Mutations in a nanobody directed at RuvA

The nanobody covered a patch of helices and adjoining loops on RuvA, the Holliday junction branch migration subunit, from Syntrophomonadaceae. This surface mixed exposed hydrophobic side chains with acidic and polar ones. Every structure and binding effect described here was predicted by computation, and none was measured.

Target sequence: MISFLRGELYALNTETVTIEVNGVGYEVYIPNVNQLSVNLGKEVLIHTYLQVLDNEFKLYGFENKEDLELFKLLISVSGIGAKAALNVLGTINPINFYNAIMSSDEKTLTKIPGIGKKSAQRIIFELKDKLKNHEMPTVKQNDQKVKQDEELIEAMETLGYSRSEVYPVIVKMEKAGELSGDIQKDLKVVLRNIANKVL

Starting nanobody: QVQLQESGGGLVQAGGSLRLSCAVSGITVSRVNMYWYRQAPGKQRELVAIILKIGLKLYADSAKGRFTISRDNTKNTVYLQMDNLKPEDTAVYYCNAKYDNDFYWGQGTQVTVSS

Modelled complex:
């Protein structure tokens, strides 16, 4: 797994850049190649996501970790591929993207290259619940369950996992009825699900 | 009885730094989305930074690369670290939370950046 590249920005292409690290040129897909043009010939640090395909590897790169995490969230949406996710980051500011999701603004989303009406609806449908506060629809009976989920998330964060990695796994396990309510047992199950997904 | 109280504003020269704090009571900051807004004289209030309960941090273009939102769960406090300040950052800064379908705002803290 390649988590970052530190090297010289050697070349710019249409959708990629070449980052030279100790004589090796890495081709990296970037949200907006033109924004890196001022760094040509200079050292850069690019956070990466490695996509493994049958006949090729692709590197996607981001100047900061927040954009990488948003990219990972986007590719988790069914029907949203890496290129479409890259176009989101290259086209719209993350706050404007967040606001479009929360207000169900399909028109703003469909202006992004590679995002059609079906994809925009799917992004809104899947991400709105992940991004909004989980507020109690009825007053008291779900308070204990929310507390248990938060304790589980906090335990995972103590182990070095990000909330953005953990939260979707916990929600999926809740929907499947796989959480027992015992934090020690549930922590082990969450760890297995995350480990199987990565390794 | 959710309460938010901002602090850490003040007068600073261009290029300087400030750290804003939002002390929160009545809710747990790690369980809700937390927001920083600002309002300059004669302008609409604008969203500057978000820290989502899932841990993702989002920034406005005007803040990206210069401002950092964070939280300290032991102090139940949200921070906005503002570096390389510019005169156009002059505004009243507000922290905000949404909880139980209500919006909660602090009183604001004035940030003034002199040239």
């Amino acid at each position: 797994m390649i988590s970052f590249l530190r090297g010289e920005l050697y070349a710019l292409n249409t959708e990629t850049v070449t980052i030279e690290v100790n004589g090796v040129g890495y081709e990296v897909y970037i949200p907006n190649v033109n924004q890196l043009s001022v760094n040509l010939g200079k050292e850069v640090l690019i956070h990466t996501y490695l996509q493994v395909l049958d006949n090729e590897f692709k590197l996607y790169g981001f100047e900061n970790k927040e954009d990488l995490e948003l990219f990972k969230l986007l590719i988790s949406v069914s029907g949203i591929g890496a290129k479409a996710a890259l176009n989101v980051l290259g086209t719209i500011n993350p706050i404007n993207f967040y606001n479009a999701i929360m207000s169900s603004d399909e028109k703003t989303l469909t202006k992004i290259p590679g995002i059609g009406k079906k994809s925009a609806q799917r992004i809104i449908f899947e991400l709105k619940d992940k991004l909004k506060n989980h507020e109690m629809p009825t007053v008291k009976q779900n308070d204990q369950k929310v507390k248990q989920d938060e304790e589980l998330i906090e335990a995972m964060e103590t182990l070095g996992y990000s909330r953005s990695e953990v939260y979707p796994v916990i929600v999926k396990m809740e929907k499947a009825g796989e959480l027992s309510g015992d934090i020690q047992k549930d922590l082990k199950v969450v760890l297995r699900n995350i480990a199987n997904k990565v390794l | 009885q959710v309460q938010l109280q901002e602090s850490g504003g003040g007068l600073v020269q261009a290029g300087g730094s400030l750290r804003l704090s939002c002390a929160v009571s009545g809710i747990t900051v790690s369980r809700v989305n937390m927001y920083w807004y600002r309002q300059a004289p004669g302008k609409q209030r604008e969203l500057v930074a978000i820290i989502l309960k899932i841990g993702l941090k989002l920034y406005a273009d005007s803040a990206k690369g210069r401002f950092t939102i964070s939280r300290d769960n032991t102090k139940n406090t949200v921070y906005l670290q503002m570096d390389n300040l510019k005169p156009e950052d002059t505004a009243v800064y507000y922290c905000n939370a949404k909880y139980d379908n209500d919006f909660y705002w602090g009183q604001g803290t004035q940030v003034t950046v002199s040239s």

Residues were numbered sequentially along each chain, without an antibody numbering scheme. Each round was compared with the parent sequence, the best design up to that point.

Round 1 introduced N33I in CDR1, where the asparagine had hydrogen-bonded to the backbone of target L131 and, through its own backbone, to target N133. The mutation was predicted to be very harmful. No reliable binding pose emerged, probably because isoleucine cannot replace the amide's hydrogen bond.

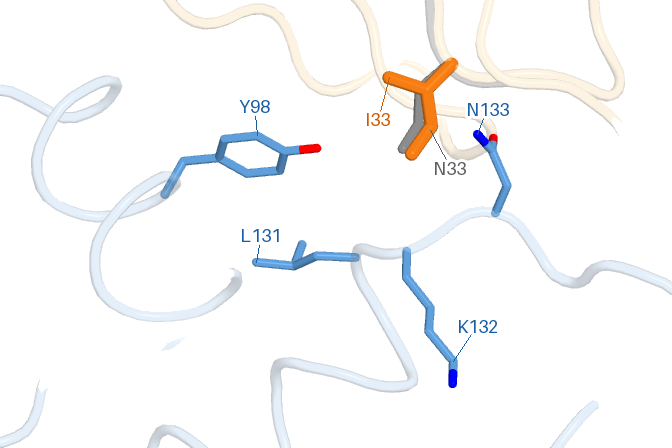
N33I overlaid on the earlier pose, with the old side chain gray, the new one orange and target Y98, L131, K132 and N133 blue. Throughout, dashed lines are the polar contacts of just the one model drawn; the description keeps to bonds found in a majority of the models.

Round 2 combined I54T/L58T/K98L. In CDR2, I54 had grazed target K130 and L131, and L58 had rested against target Y98; in CDR3, the backbone of K98 had bonded to target N133. The set was predicted to be severely harmful, leaving no dependable pose. Lost hydrophobic contact may have contributed, but no mutation could be singled out.

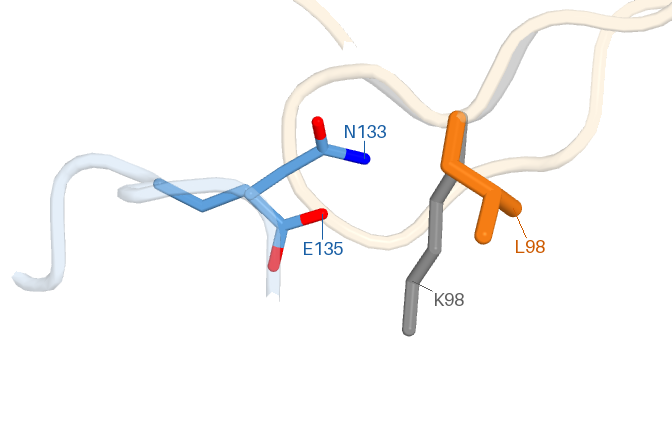
K98L overlaid on the earlier pose, beside target N133 and E135.

Round 3 tested G55N at a CDR2 glycine with no lasting target contact. This was predicted to be harmless, though no improvement. The asparagine also stayed clear of the target, which likely explained the indifference.

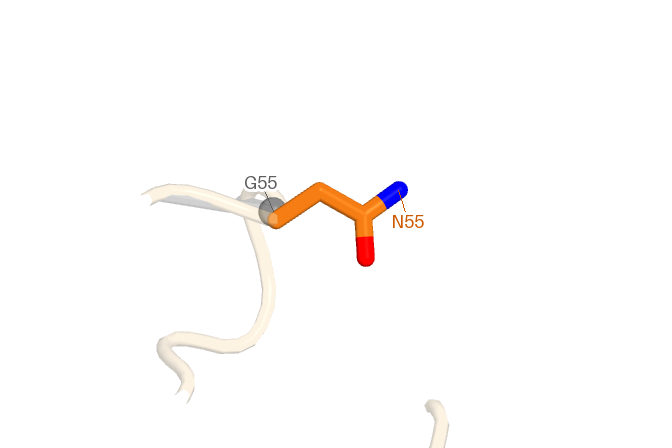
G55N, with the old binder overlaid on the new pose and no target residue near enough to draw.

In round 4, I50M/Y59I/Y99L changed two CDR2 residues and one in CDR3. I50 had lain against target I95 and Y98, Y59 had met target E66 and N93, and binder Y99 had made no consistent contact. The predicted effect was very harmful, with no trustworthy pose. Disturbed CDR2 packing was a plausible cause, although the mutations were not separated.

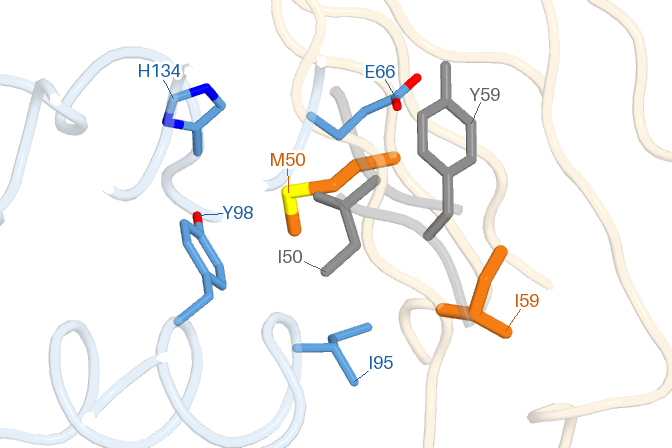
I50M and Y59I near target E66, I95, Y98 and H134.

Round 5 made K57R in CDR2, where the lysine had only brushed target E66. It was predicted to be helpful and entered the parent sequence. The arginine touched E66 just as lightly, while binder R31 gained contact with target Y167. The local contacts did not explain the benefit.

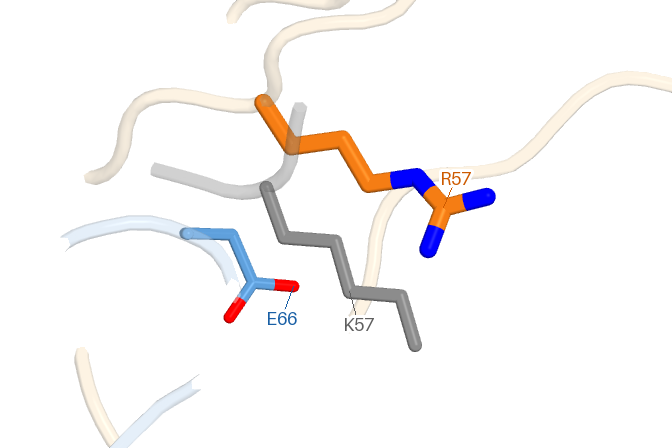
K57R beside target E66.

Round 6 tried G55W, the glycine now lying at the edge of target R163. The prediction was that this was harmful. Tryptophan pressed against target R163, S164 and Y167, and binder N33 gained a bond to target N133, but binder R31 lost Y167. Since asparagine had been tolerated, the large ring may have crowded out a better arrangement.

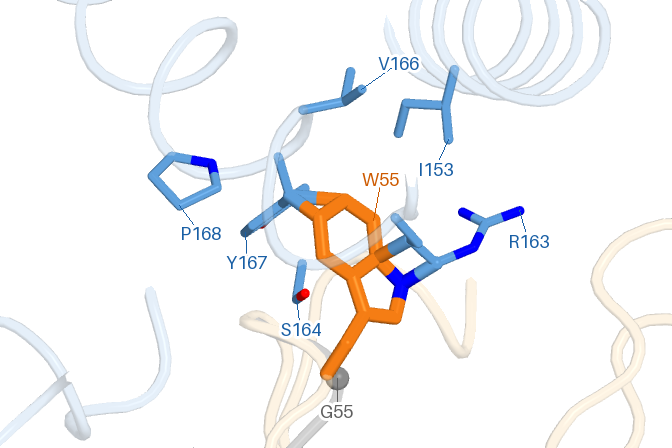
G55W among target residues including R163, S164 and Y167.

Round 7 examined L58I, altering the leucine that leaned on target Y98. Despite its conservative chemistry, it was predicted to be very harmful. Isoleucine reached target P94, I95 and Y98, but the pose shifted, breaking the backbone bond from binder Y59 to target N93 and the contact of binder R31 with target Y167. Branching close to the backbone probably fitted poorly here.

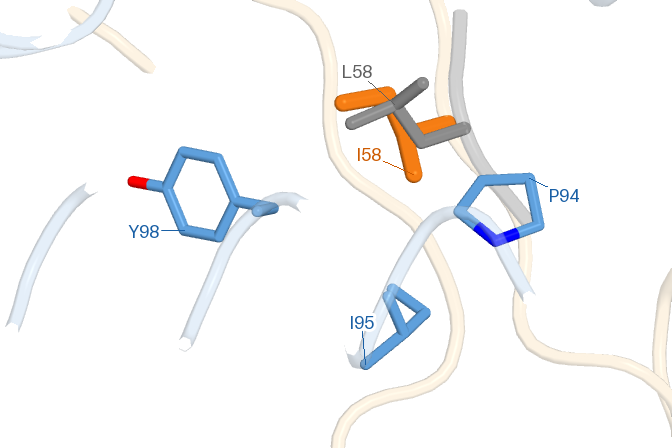
L58I against target P94, I95 and Y98.

Round 8 placed G26M in CDR1, where glycine had skimmed target V139. A harmful effect was predicted. Methionine found no stable partner, the pose moved, and binder R31 left target Y167. The loop may have needed glycine's backbone freedom.

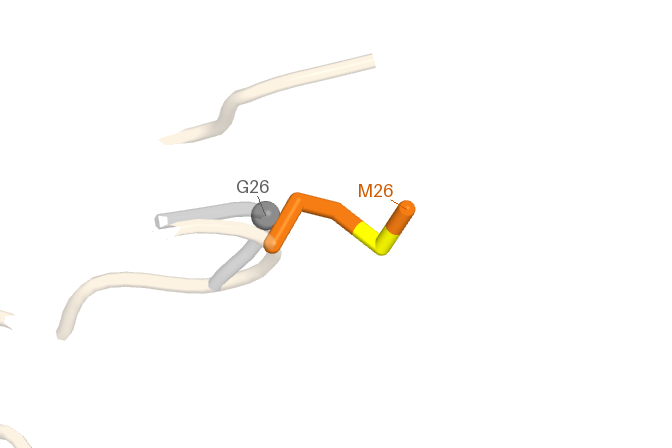
G26M, with the old binder overlaid on the new pose and no target residue within drawing range.

Round 9 brought together V32L/L52I/Y99Q, one in each CDR. V32 had lightly touched target N133, L52 had sat against target Y98, and binder Y99 now lay on target M136. The combination was predicted to be harmful. In a shifted pose, L32 still grazed N133 and I52 added target L131, but Q99 merely brushed N133, and binder R31 lost target Y167. Removing the aromatic contact with M136 was one possible cause.

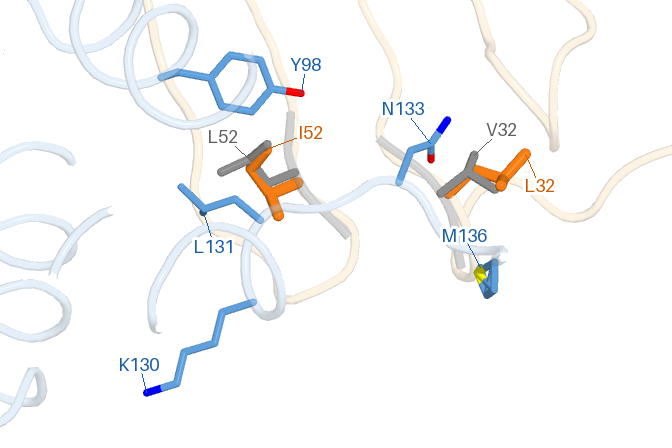
L52I and V32L near target Y98, L131, N133 and M136.

Round 10 introduced D100M at a CDR3 aspartate without a persistent target contact. It was predicted to be highly harmful, and no credible pose remained. The contacts offered no explanation, though the charge might have supported the loop's conformation.

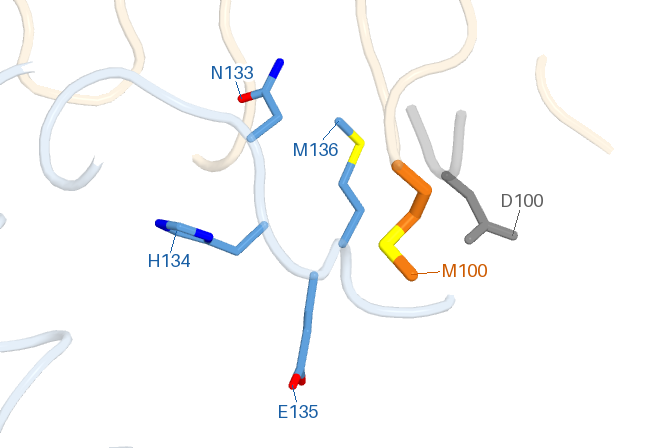
D100M overlaid on the earlier pose, near target N133 through M136.

Round 11 tested K53A in CDR2. The lysine had bonded to the backbone of target K132, contacted target Y167 and made a backbone bond to target R163. The mutation was predicted to be helpful and was carried forward. Alanine kept the R163 and Y167 contacts. Binder R31 gained backbone pairing with target H134, binder N33 bonded to target Y98, and binder Y99 met target E135. Removing a long cationic side chain may have let the target's loop settle closer.

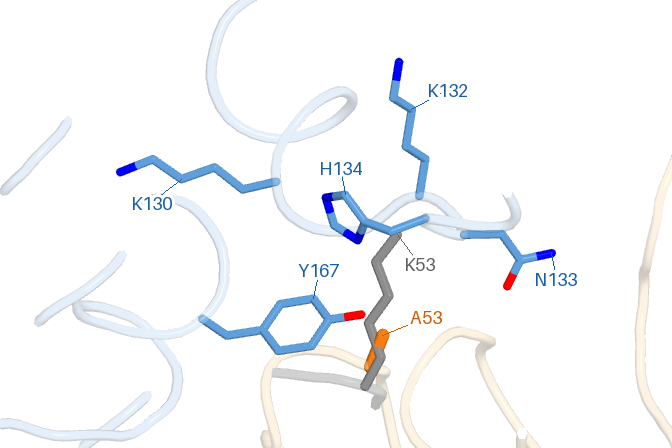
K53A beside target K132, N133, H134 and Y167.

Round 12 combined I27P/L52I/G55H. I27 in CDR1 had no regular partner, L52 had rested on target Y98, and G55 had grazed target R163. Together they were predicted to be very harmful. P27 stayed free, I52 kept Y98, H55 leaned on R163, and binder L58 gained target P94 and I95. However, binder S30, R31 and N33 lost their links to target R163, Y167 and Y98, respectively. Proline may have distorted CDR1, but its effect was not isolated.

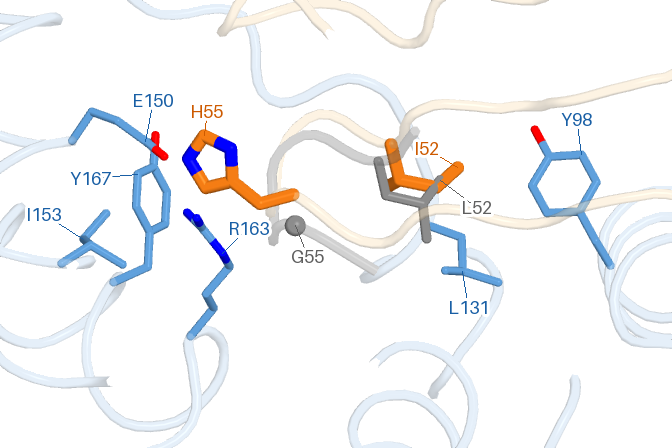
L52I and G55H near target Y98, L131, R163 and Y167.

Round 13 made R31N/V32N/F103D. Besides its backbone pairing with target H134, R31 had formed salt bridges with target D149 and E174 and contacted target Y167. V32 had lain against target N133, and F103 in CDR3 had no steady partner. The set was predicted to be helpful and became part of the parent sequence. N31 paired backbone to backbone with target H134 and E135, N32 bonded to target N133 and E135, and D103 stayed free. Binder A53 moved from target R163 and Y167 to H134, binder S30 also released R163, and binder L58 gained target P94. Closer hydrogen bonding along the loop probably outweighed the losses, though the credit could not be divided.

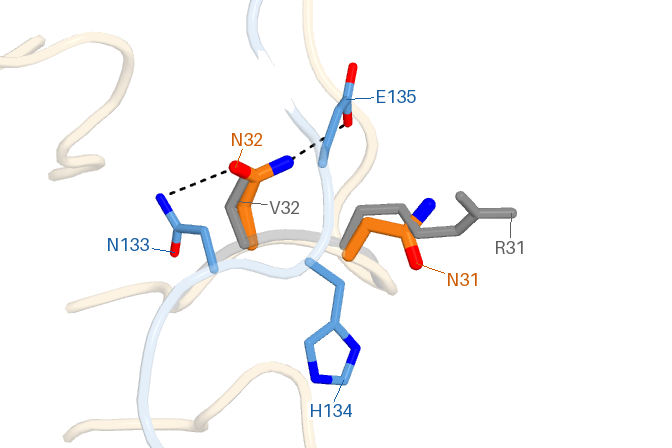
R31N and V32N beside target N133, H134 and E135, with the old binder overlaid on the new pose.

Round 14 tried T28R in CDR1, where threonine had bonded to target E135 through both side chain and backbone. The change was predicted to be harmless, without benefit, and was not kept. Arginine only skimmed target D143 and V146, suggesting that the threonine's bonds were dispensable.

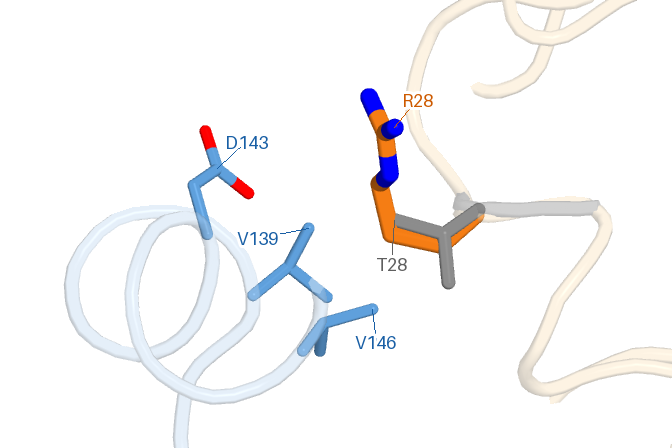
T28R near target V139, D143 and V146, with the old binder overlaid on the new pose.

In round 15, N31G removed a side chain that had nestled against target H134 and E135. The prediction was again harmless, and the parent sequence stood. Glycine preserved the backbone pairing, while binder T28 gained packing against E135 and binder L58 lost target P94. This position apparently worked mainly through its backbone.

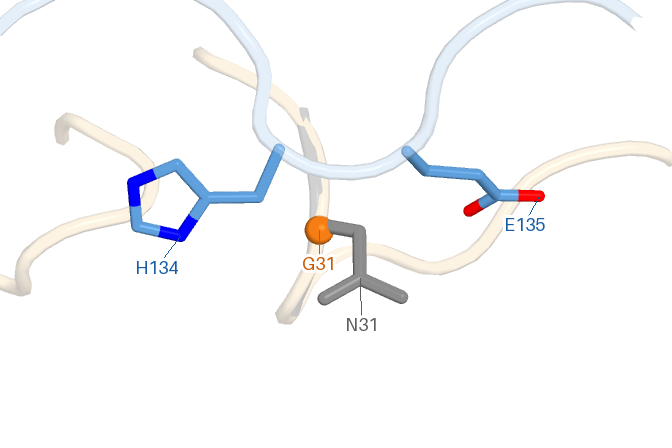
N31G beside target H134 and E135.

Round 16 tested D100E, the aspartate by then touching target P137. It was predicted to be harmless but brought no gain. Glutamate made no lasting contact, so its retained charge may have mattered more than P137, although methionine had been tried in a different parent sequence.

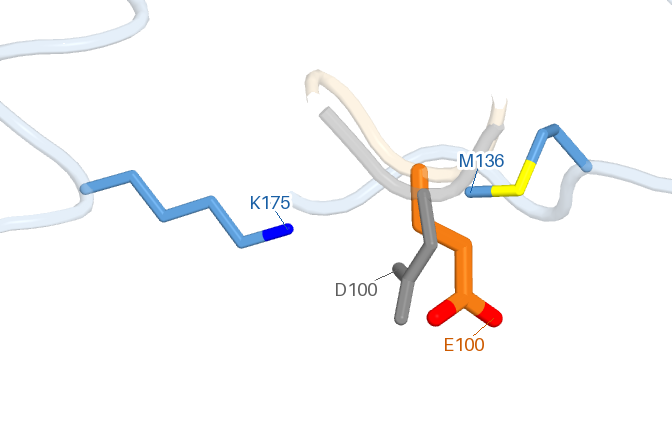
D100E near target M136 and K175, with the old binder overlaid on the new pose.

The best design came from round 13 and carried R31N/V32N/K53A/K57R/F103D. It was predicted to be a large improvement on the start, with a confidently modelled interface.

Final nanobody: QVQLQESGGGLVQAGGSLRLSCAVSGITVSNNNMYWYRQAPGKQRELVAIILAIGLRLYADSAKGRFTISRDNTKNTVYLQMDNLKPEDTAVYYCNAKYDNDDYWGQGTQVTVSS

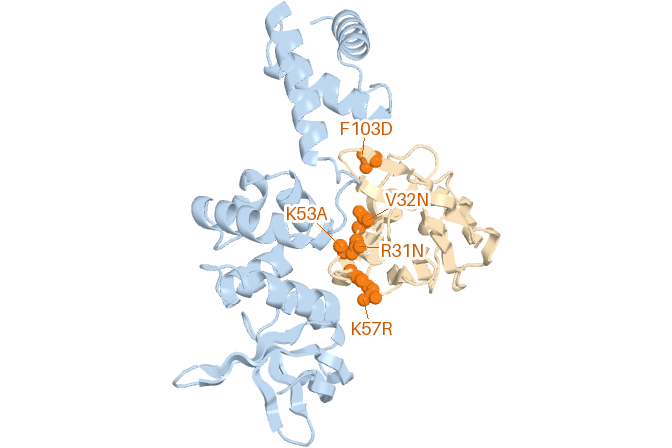
The final complex, with the target pale blue, the binder pale orange and side chains that differ from the start as orange spheres.

The predictions favored a binder that covered target P94, I95 and Y98 with hydrophobic side chains, supplied by L47, I50, L52 and L58, with Y35 also hydrogen-bonding to Y98. Leucine was clearly preferred to isoleucine at binder position 58. Alongside, binder Y59 and D61 held target N93, and binder K64 paired with target D67. The target stretch from L131 to P137 was best met by asparagines at binder positions 32 and 33, available backbone at 31 and 98, and tyrosine at 99, though only the residues at 31 and 33 were tested singly. Alanine was favored at binder position 53, arginine at 57 and an acidic residue at 100. The predictions argued against isoleucine at 33, methionine at 26 or 100, and tryptophan at 55, and against accepting extra local contacts at the expense of the overall pose.